# Designing a minibinder against a Flammeovirga HNH nuclease domain-containing protein

The surface covered on this Flammeovirga HNH nuclease domain-containing protein had two adjoining parts: an exposed strand edge beside a mostly hydrophobic pocket, and a C-terminal helix rich in aliphatic side chains. The 63-residue binder laid its N-terminal strand along the first and its two helices over the second.

Target sequence: MNKQQQDIAWNKLKPLGKKDPFLWRQDQCGAAIYRYSYGKTTAFGWEVDHIYPKGLQGNITKKAVNGINNSYNLIAMHWKNNKSKSINYPSFNSAVTYDSKKRANVNSNKNFTVNILVQVILRLIFGI

Starting binder: MWVYEEDNKQNSKISDKMLKRMEKMAKKFEKKLKKKGKSGDSDEKMEELIEKFIAKLLKLAGF

A model of the two together, with the target as the first chain:
Amino acid sequence: MNKQQQDIAWNKLKPLGKKDPFLWRQDQCGAAIYRYSYGKTTAFGWEVDHIYPKGLQGNITKKAVNGINNSYNLIAMHWKNNKSKSINYPSFNSAVTYDSKKRANVNSNKNFTVNILVQVILRLIFGI
Amino acid sequence: MWVYEEDNKQNSKISDKMLKRMEKMAKKFEKKLKKKGKSGDSDEKMEELIEKFIAKLLKLAGF
């Protein structure tokens, strides 16, 4: 993913507590991610998540700006959470979340579902 | 915008009644898109209409 797509995905997240929001954010499963660990399989490594999974792009019937990489379909996610998500849609189980006392990501297994408003948006732009 | 909601935690501020309303609006809008596609509107025009409709939904939802 290029820098613009990384910025779009990163900027959708809330800061990790009071830390610098350019350097630290919390993915929506609760995991801490570090700006400069993009594409790294490290403790705070992250990827650009395809909310509607790339592996399911064969179901898309409408042209969208940038295709599967349309900005509405991008959000930053810890690489372990993204791996756990796989091609599951609209629900998946997380893998890690941030423990502020340990100052580390720890194992977690919570079920998450794409917000219904986001599901409507993606249905409109992708024709799914 | 909050994309992922944890099951068993209610963080949504959108009622079931409002969500059904939005689905109905989306259905009507989809019919409008099919009509304009048949009349030969460009892909860029169609994307612009979709973007404007999404902005309307987000505003209605309080985002």

All structures and binding effects here came from computer models of the interface, and none was measured. Each variant was built on, and compared with, the template, meaning the best binder up to that point.

## The helices and the loop after the strand

L19T was predicted to make binding stronger, and became the template. In binder helix 1, threonine rested on target Ile116 just as leucine had. Elsewhere, binder Trp2 and Val3 gained backbone hydrogen bonds to target Asn115, while binder Glu5 lost its bond there. A small, partly polar residue seemed sufficient, though the local contact did not explain the gain.

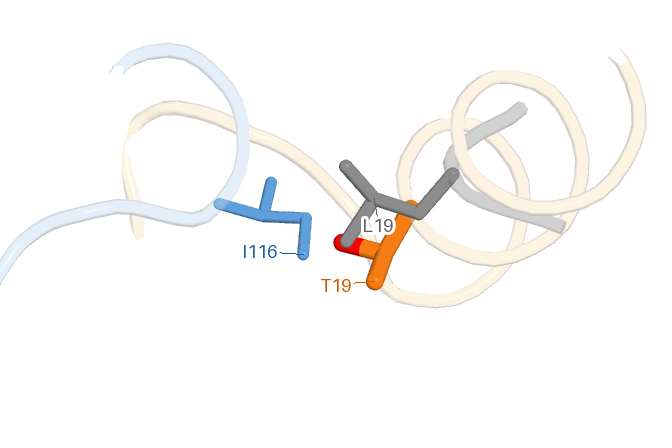
L19T beside target Ile116, with the old side chain gray, the new one orange and target residues blue. Here and below, any dashes link polar atoms that lie close in one sampled model; the description keeps to bonds found in a majority of the models.

Following D7V, the binder was expected to bind far less tightly, and the template stayed. In the loop after the binder's strand, Asp7 had paired backbones with target Asn111, touched Phe112 and hydrogen-bonded to Thr113. The pose shifted, putting valine against target Val118 and Ile121. Valine has no polar side-chain atoms, so the swap probably removed an anchor for the strand.

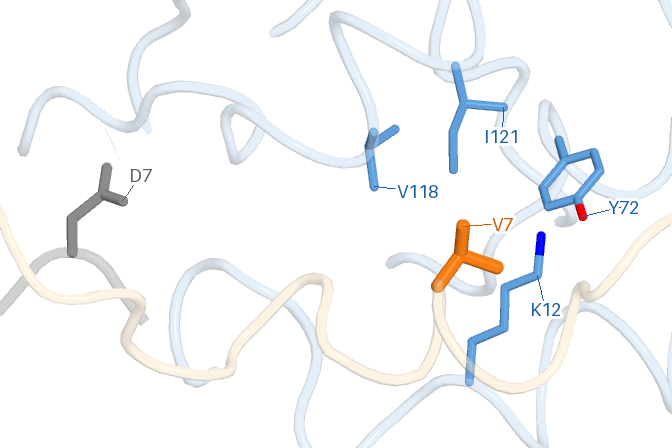
D7V with target Lys12, Tyr72, Val118 and Ile121, the old binder overlaid on the new pose.

Carrying S12K/F53Y, the binder was predicted to attach more firmly, and both substitutions entered the template. Binder loop position 12 had no lasting target contact before or after. In helix 2, Tyr53 only grazed target Leu124, where phenylalanine had packed. Binder Met1 gained packing on target Leu117 and Val118, but neither substitution could be credited alone.

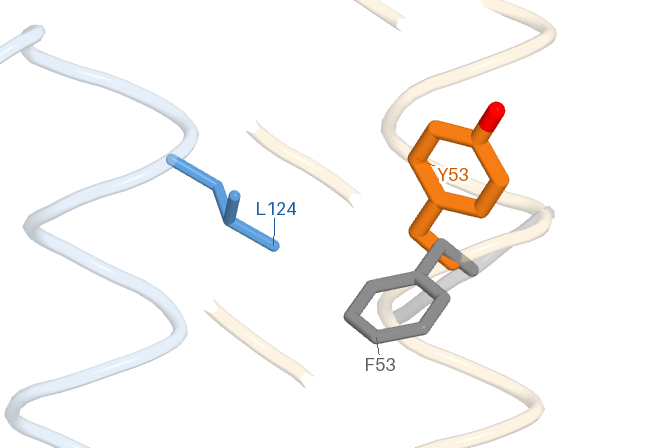
F53Y beside target Leu124.

D43L decreased the predicted affinity and was dropped. Asp43, in binder helix 2, had just reached target Lys63. Leucine packed against it, while binder Met18 and Met22 lost contact with target Ile116. An acid plausibly suited the neighboring lysine better than a hydrocarbon did.

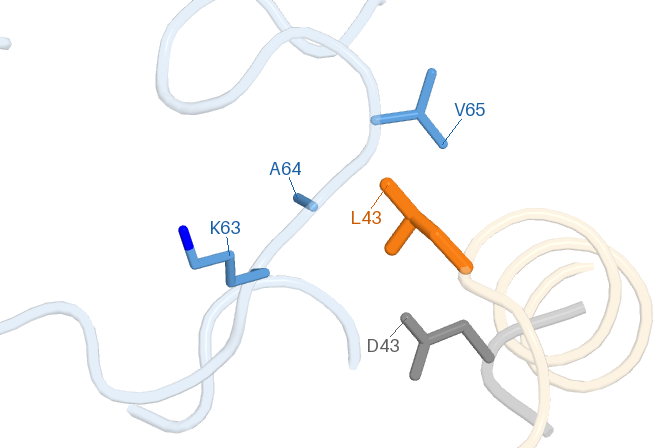
D43L near target Lys63, Ala64 and Val65.

## The strand edge and helix 1

On this prediction, E6K/K27R made binding about the same, so the template was unchanged. In the binder's strand, Glu6 had formed a salt bridge with target Lys110, whereas lysine kept only the packing on target Phe112. Position 27 in helix 1 merely brushed target Arg123 either way. The salt bridge appeared dispensable, at least in this combination.

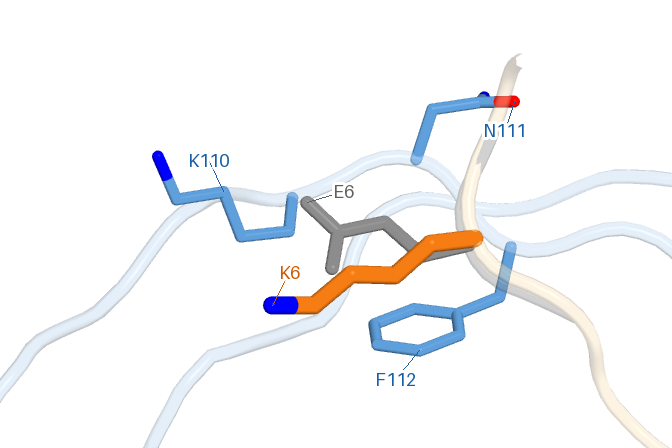
E6K near target Lys110, Asn111 and Phe112.

With M22E/E23D, the modelled binder held the target far less tightly, and the pair was discarded. Met22 in binder helix 1 had lain on target Ile116 and Leu117, which glutamate hardly reached. Binder Asp23 preserved the salt bridge to target Arg123. A charge facing hydrophobic side chains was the likelier cause, though it was not tested separately.

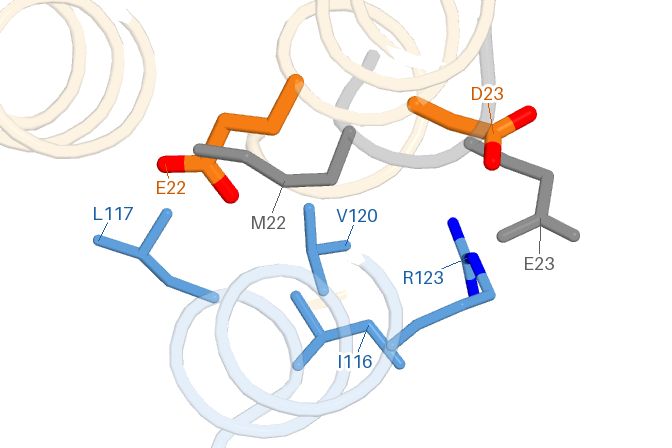
M22E/E23D facing target Ile116, Leu117, Val120 and Arg123.

A binder carrying Y4N/E5G was expected to attach less firmly, and was not kept. Binder Tyr4 had filled the pocket formed by target Gln28, Ile51, Met77, Lys85, Phe92, Phe112 and Val114, and hydrogen-bonded to Asp49. Asparagine made only a backbone pairing with target Thr113, previously supplied by binder Glu5. Gly5 just skimmed target Asn111 and Phe112. The emptied pocket probably hurt, and glycine may also have loosened the strand.

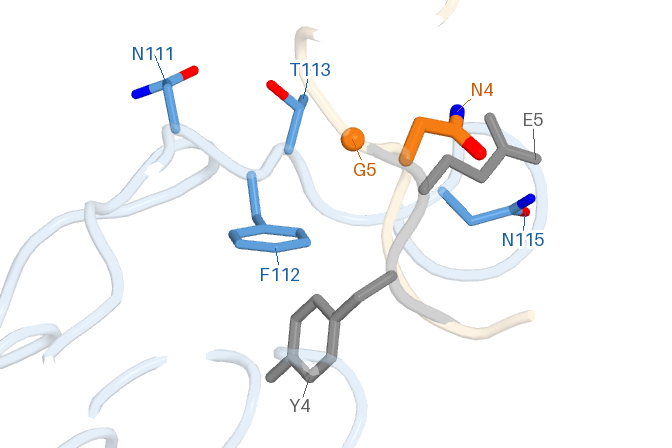
Y4N/E5G with target Asn111, Phe112, Thr113 and Asn115, the old binder overlaid on the new pose.

E5H left the computed affinity essentially unaltered and was not adopted. Histidine lost glutamate's hydrogen bond to target Asn115, but still packed there and kept the backbone pairing with target Thr113, which it now also leaned on. This suggested that the backbone mattered more here than the particular side chain.

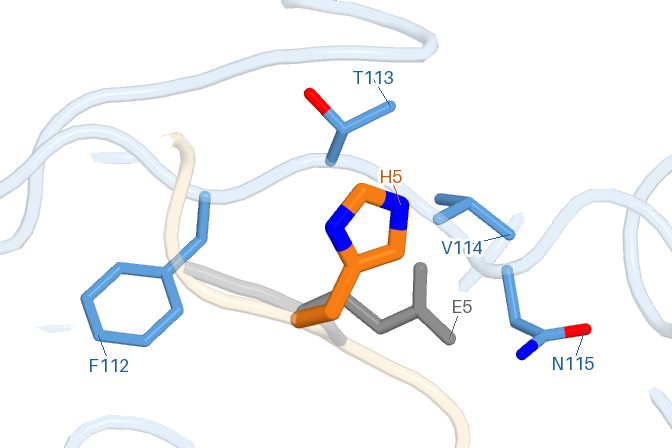
E5H along target Phe112, Thr113, Val114 and Asn115.

## Helix 2 and the binder's N-terminal region

L57F was predicted to make binding far weaker, so the template stood. Leu57 in binder helix 2 had sat on target Val120, but phenylalanine met Leu117 instead. Binder Glu23 lost its salt bridge to target Arg123, and binder Ile54 and Phe63 lost packing on target Ile125 and Leu117, respectively. The ring was probably too bulky for these closely fitted helices.

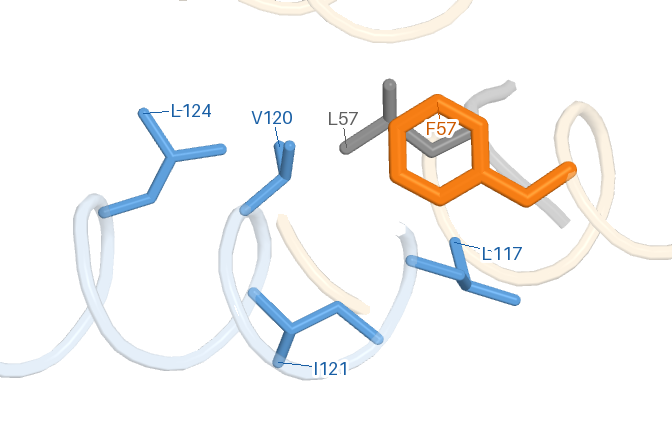
L57F among target Leu117, Val120, Ile121 and Leu124.

After W2N, the binder was expected to bind about as tightly as the template, which was retained. In the binder's N-terminal loop, tryptophan had packed against target Lys14 and Gln28, while asparagine only brushed Gln28 and Asn115. The large ring apparently contributed little.

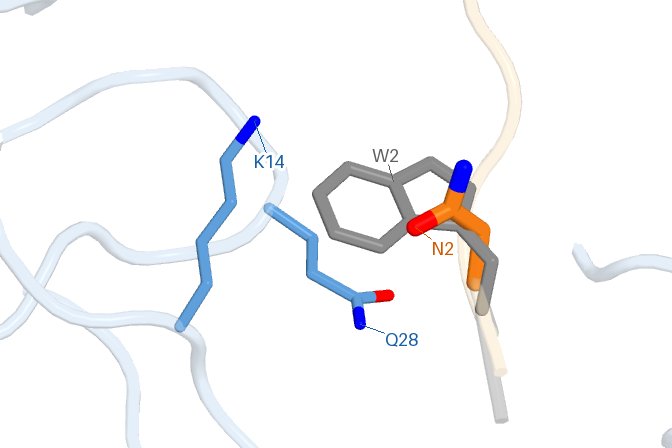
W2N near target Lys14 and Gln28.

Carrying L33M/Y53D, the binder attached far less firmly in the model, and neither substitution was kept. Position 33 in helix 1 traded a glancing contact with target Leu124 for one with Lys62. Binder Asp53 lost tyrosine's light touch on target Leu124. These small changes did not explain the drop. Replacing an aromatic with a charged, helix-unfriendly residue may have disturbed the binder itself, but the pair was not separated.

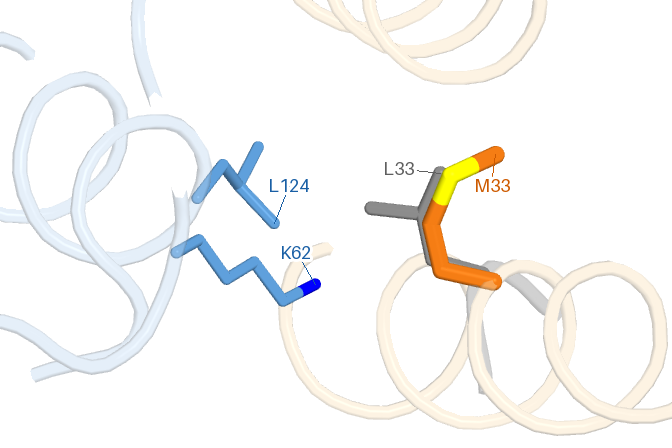
L33M near target Lys62 and Leu124.

D7V, tried on the updated template, again sharply decreased the predicted affinity and was rejected. The binder's contacts from Asp7 to target Asn111, Phe112 and Thr113 vanished, and the pose shifted, this time bringing valine onto target Leu117. New hydrophobic packing seemed a poor replacement for the hydrogen bonds.

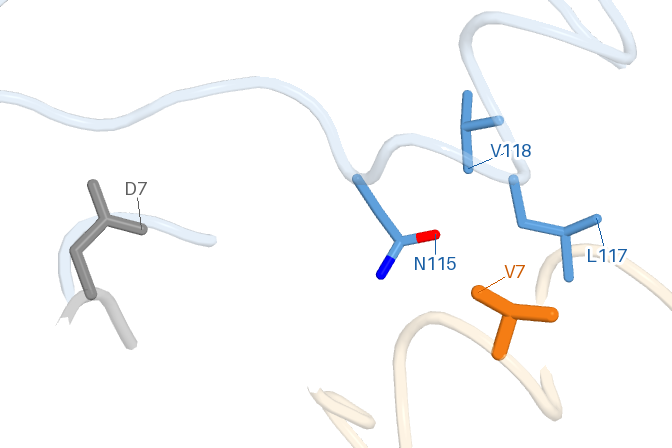
D7V with target Asn115, Leu117 and Val118, the old binder overlaid on the new pose.

## The target's C-terminal helix and its surroundings

F29M made predicted binding no different to speak of, and the template stayed. Methionine in binder helix 1 covered target Leu124 as phenylalanine had, although binder Glu51 lost its packing on target Tyr72. An aromatic ring did not seem necessary here.

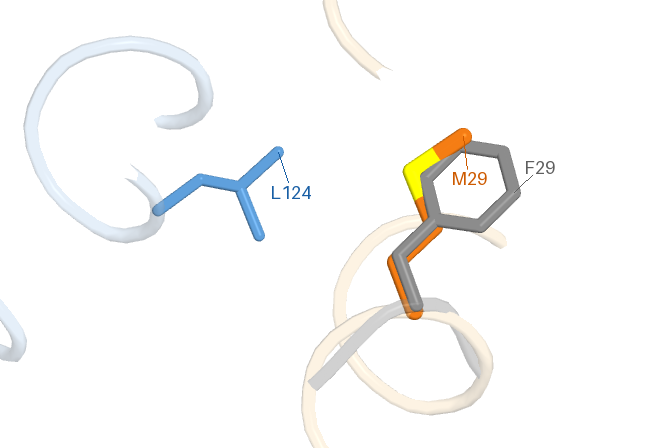
F29M beside target Leu124.

Following I50L, the binder was expected to hold on about as tightly as before, and the substitution was not carried forward. Both isomers packed from binder helix 2 onto target Leu124 and Ile125, suggesting that the exact branching mattered little.

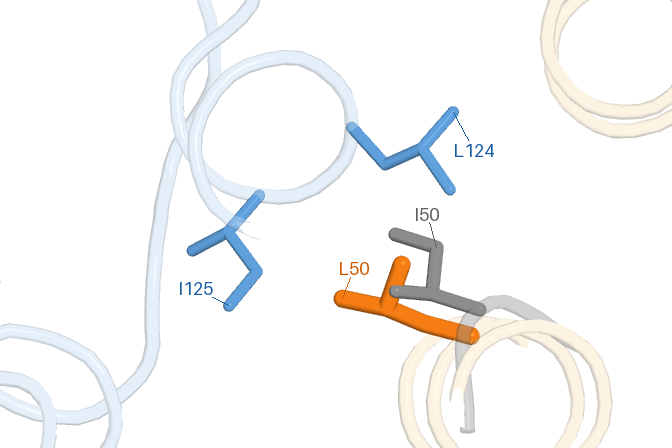
I50L against target Leu124 and Ile125.

With L58V, the binder was predicted to attach with roughly equal firmness, leaving the template in place. Valine in binder helix 2 packed on target Leu117, which leucine had only grazed. The closer contact brought no evident benefit, perhaps offset by valine's lower helix propensity.

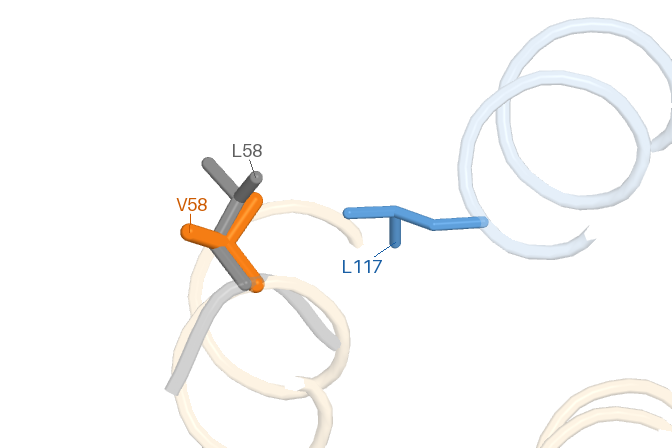
L58V beside target Leu117.

A26D greatly decreased the computed affinity and was discarded. Ala26 in binder helix 1 had fitted against target Val120. Aspartate formed a salt bridge with target Arg123 instead, while binder Thr19 and Met22 came off target Ile116. The new ion pair probably could not pay for putting a larger, charged group into a snug nonpolar site.

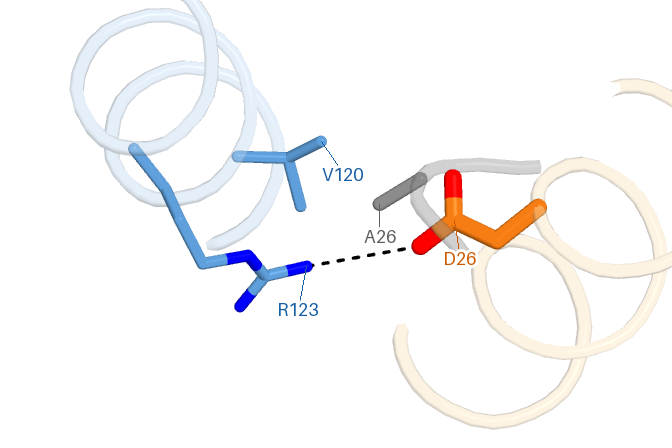
A26D near target Val120 and Arg123.

On this prediction, E30D made binding weaker, so binder Glu30 stayed. Its salt bridge from helix 1 to target Arg123 gave way to one with Lys62, and binder Ala26 lost contact with target Val120. Aspartate is one methylene shorter and may have lacked the reach to hold the original arrangement.

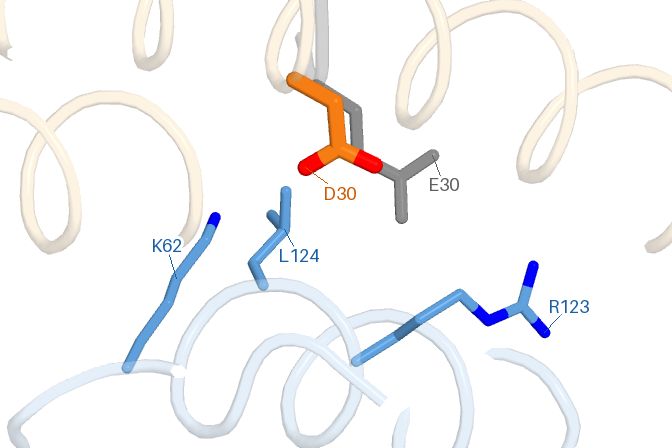
E30D among target Lys62, Arg123 and Leu124.

Following M22L, the binder was expected to bind more tightly, and this variant became the template. Methionine had touched target Ile116 and Leu117, while leucine packed on Leu117 alone. Binder Trp2 and Val3 regained backbone hydrogen bonds to target Asn115, but those had also appeared in weaker variants. Leucine may have offered a less flexible hydrophobic fit, consistent with the poor result for the variant containing glutamate here.

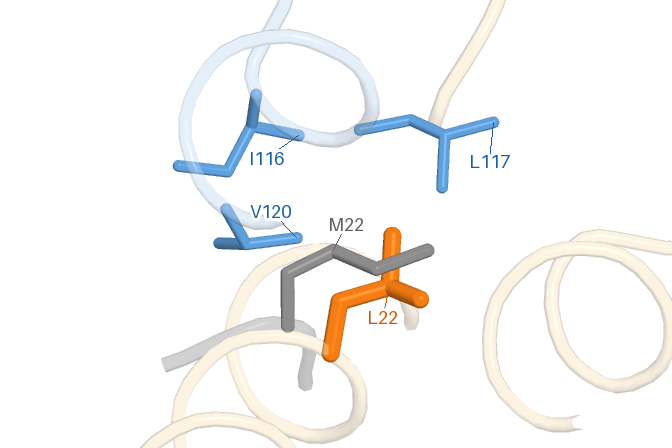
M22L facing target Ile116, Leu117 and Val120.

Carrying D7V/G37E, the binder was predicted to attach less firmly, and the pair was not kept. Glu37 in binder helix 1 formed a salt bridge with target Lys62, where glycine had made no stable contact. However, the pose shifted again, and valine lost Asp7's hold on target Asn111, Phe112 and Thr113 without finding a lasting partner. The drop was milder than for D7V alone, but the template also differed, so G37E could not be credited.

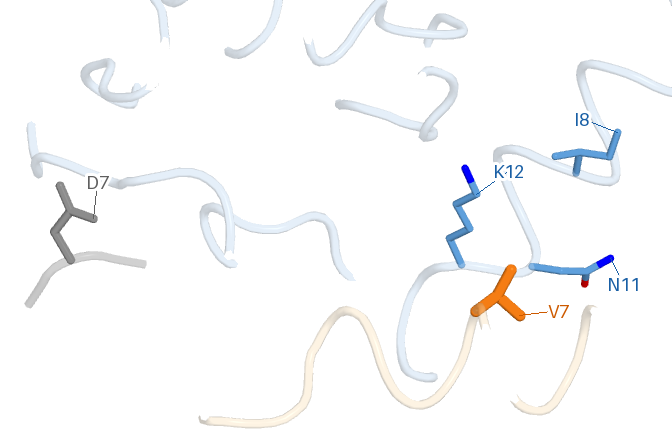
D7V with target Ile8, Asn11 and Lys12, the old binder overlaid on the new pose.

## The whole interface

The best design combined S12K/L19T/M22L/F53Y. It was predicted to bind far better than the starting binder, with a confidently modelled interface.

Final binder: MWVYEEDNKQNKKISDKMTKRLEKMAKKFEKKLKKKGKSGDSDEKMEELIEKYIAKLLKLAGF

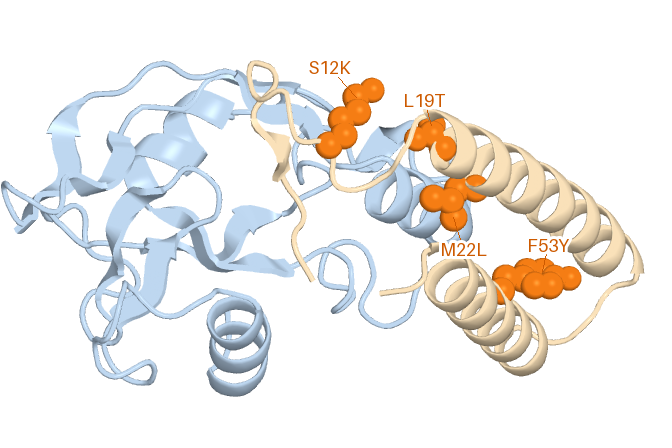
The final complex, with the target pale blue, the binder pale orange and side chains that differ from the start as orange spheres.

At the target's strand edge, the predictions favored backbone pairing through binder Val3, Glu5 and Asp7, with Tyr4 filling the pocket and the Asp7 side chain bonded to target Thr113. Every variant with valine at position 7 shifted the pose and fared worse. Binder positions 2, 5 and 6 were more forgiving.

Over the target's helix, they favored closely sized nonpolar residues: binder Leu22 on target Leu117, and binder Ala26 and Leu57 on target Val120. Binder positions 29, 50 and 58 accepted other hydrophobic residues, and threonine suited position 19. Acids fitted around the rim, with binder Glu23 and Glu30 at target Arg123 and binder Asp43 at target Lys63. The models argued against extra bulk at binder position 57, a shorter acid at 30 and a charge at 26. On the weaker evidence of paired substitutions, acids at 22 and 53 were also best avoided.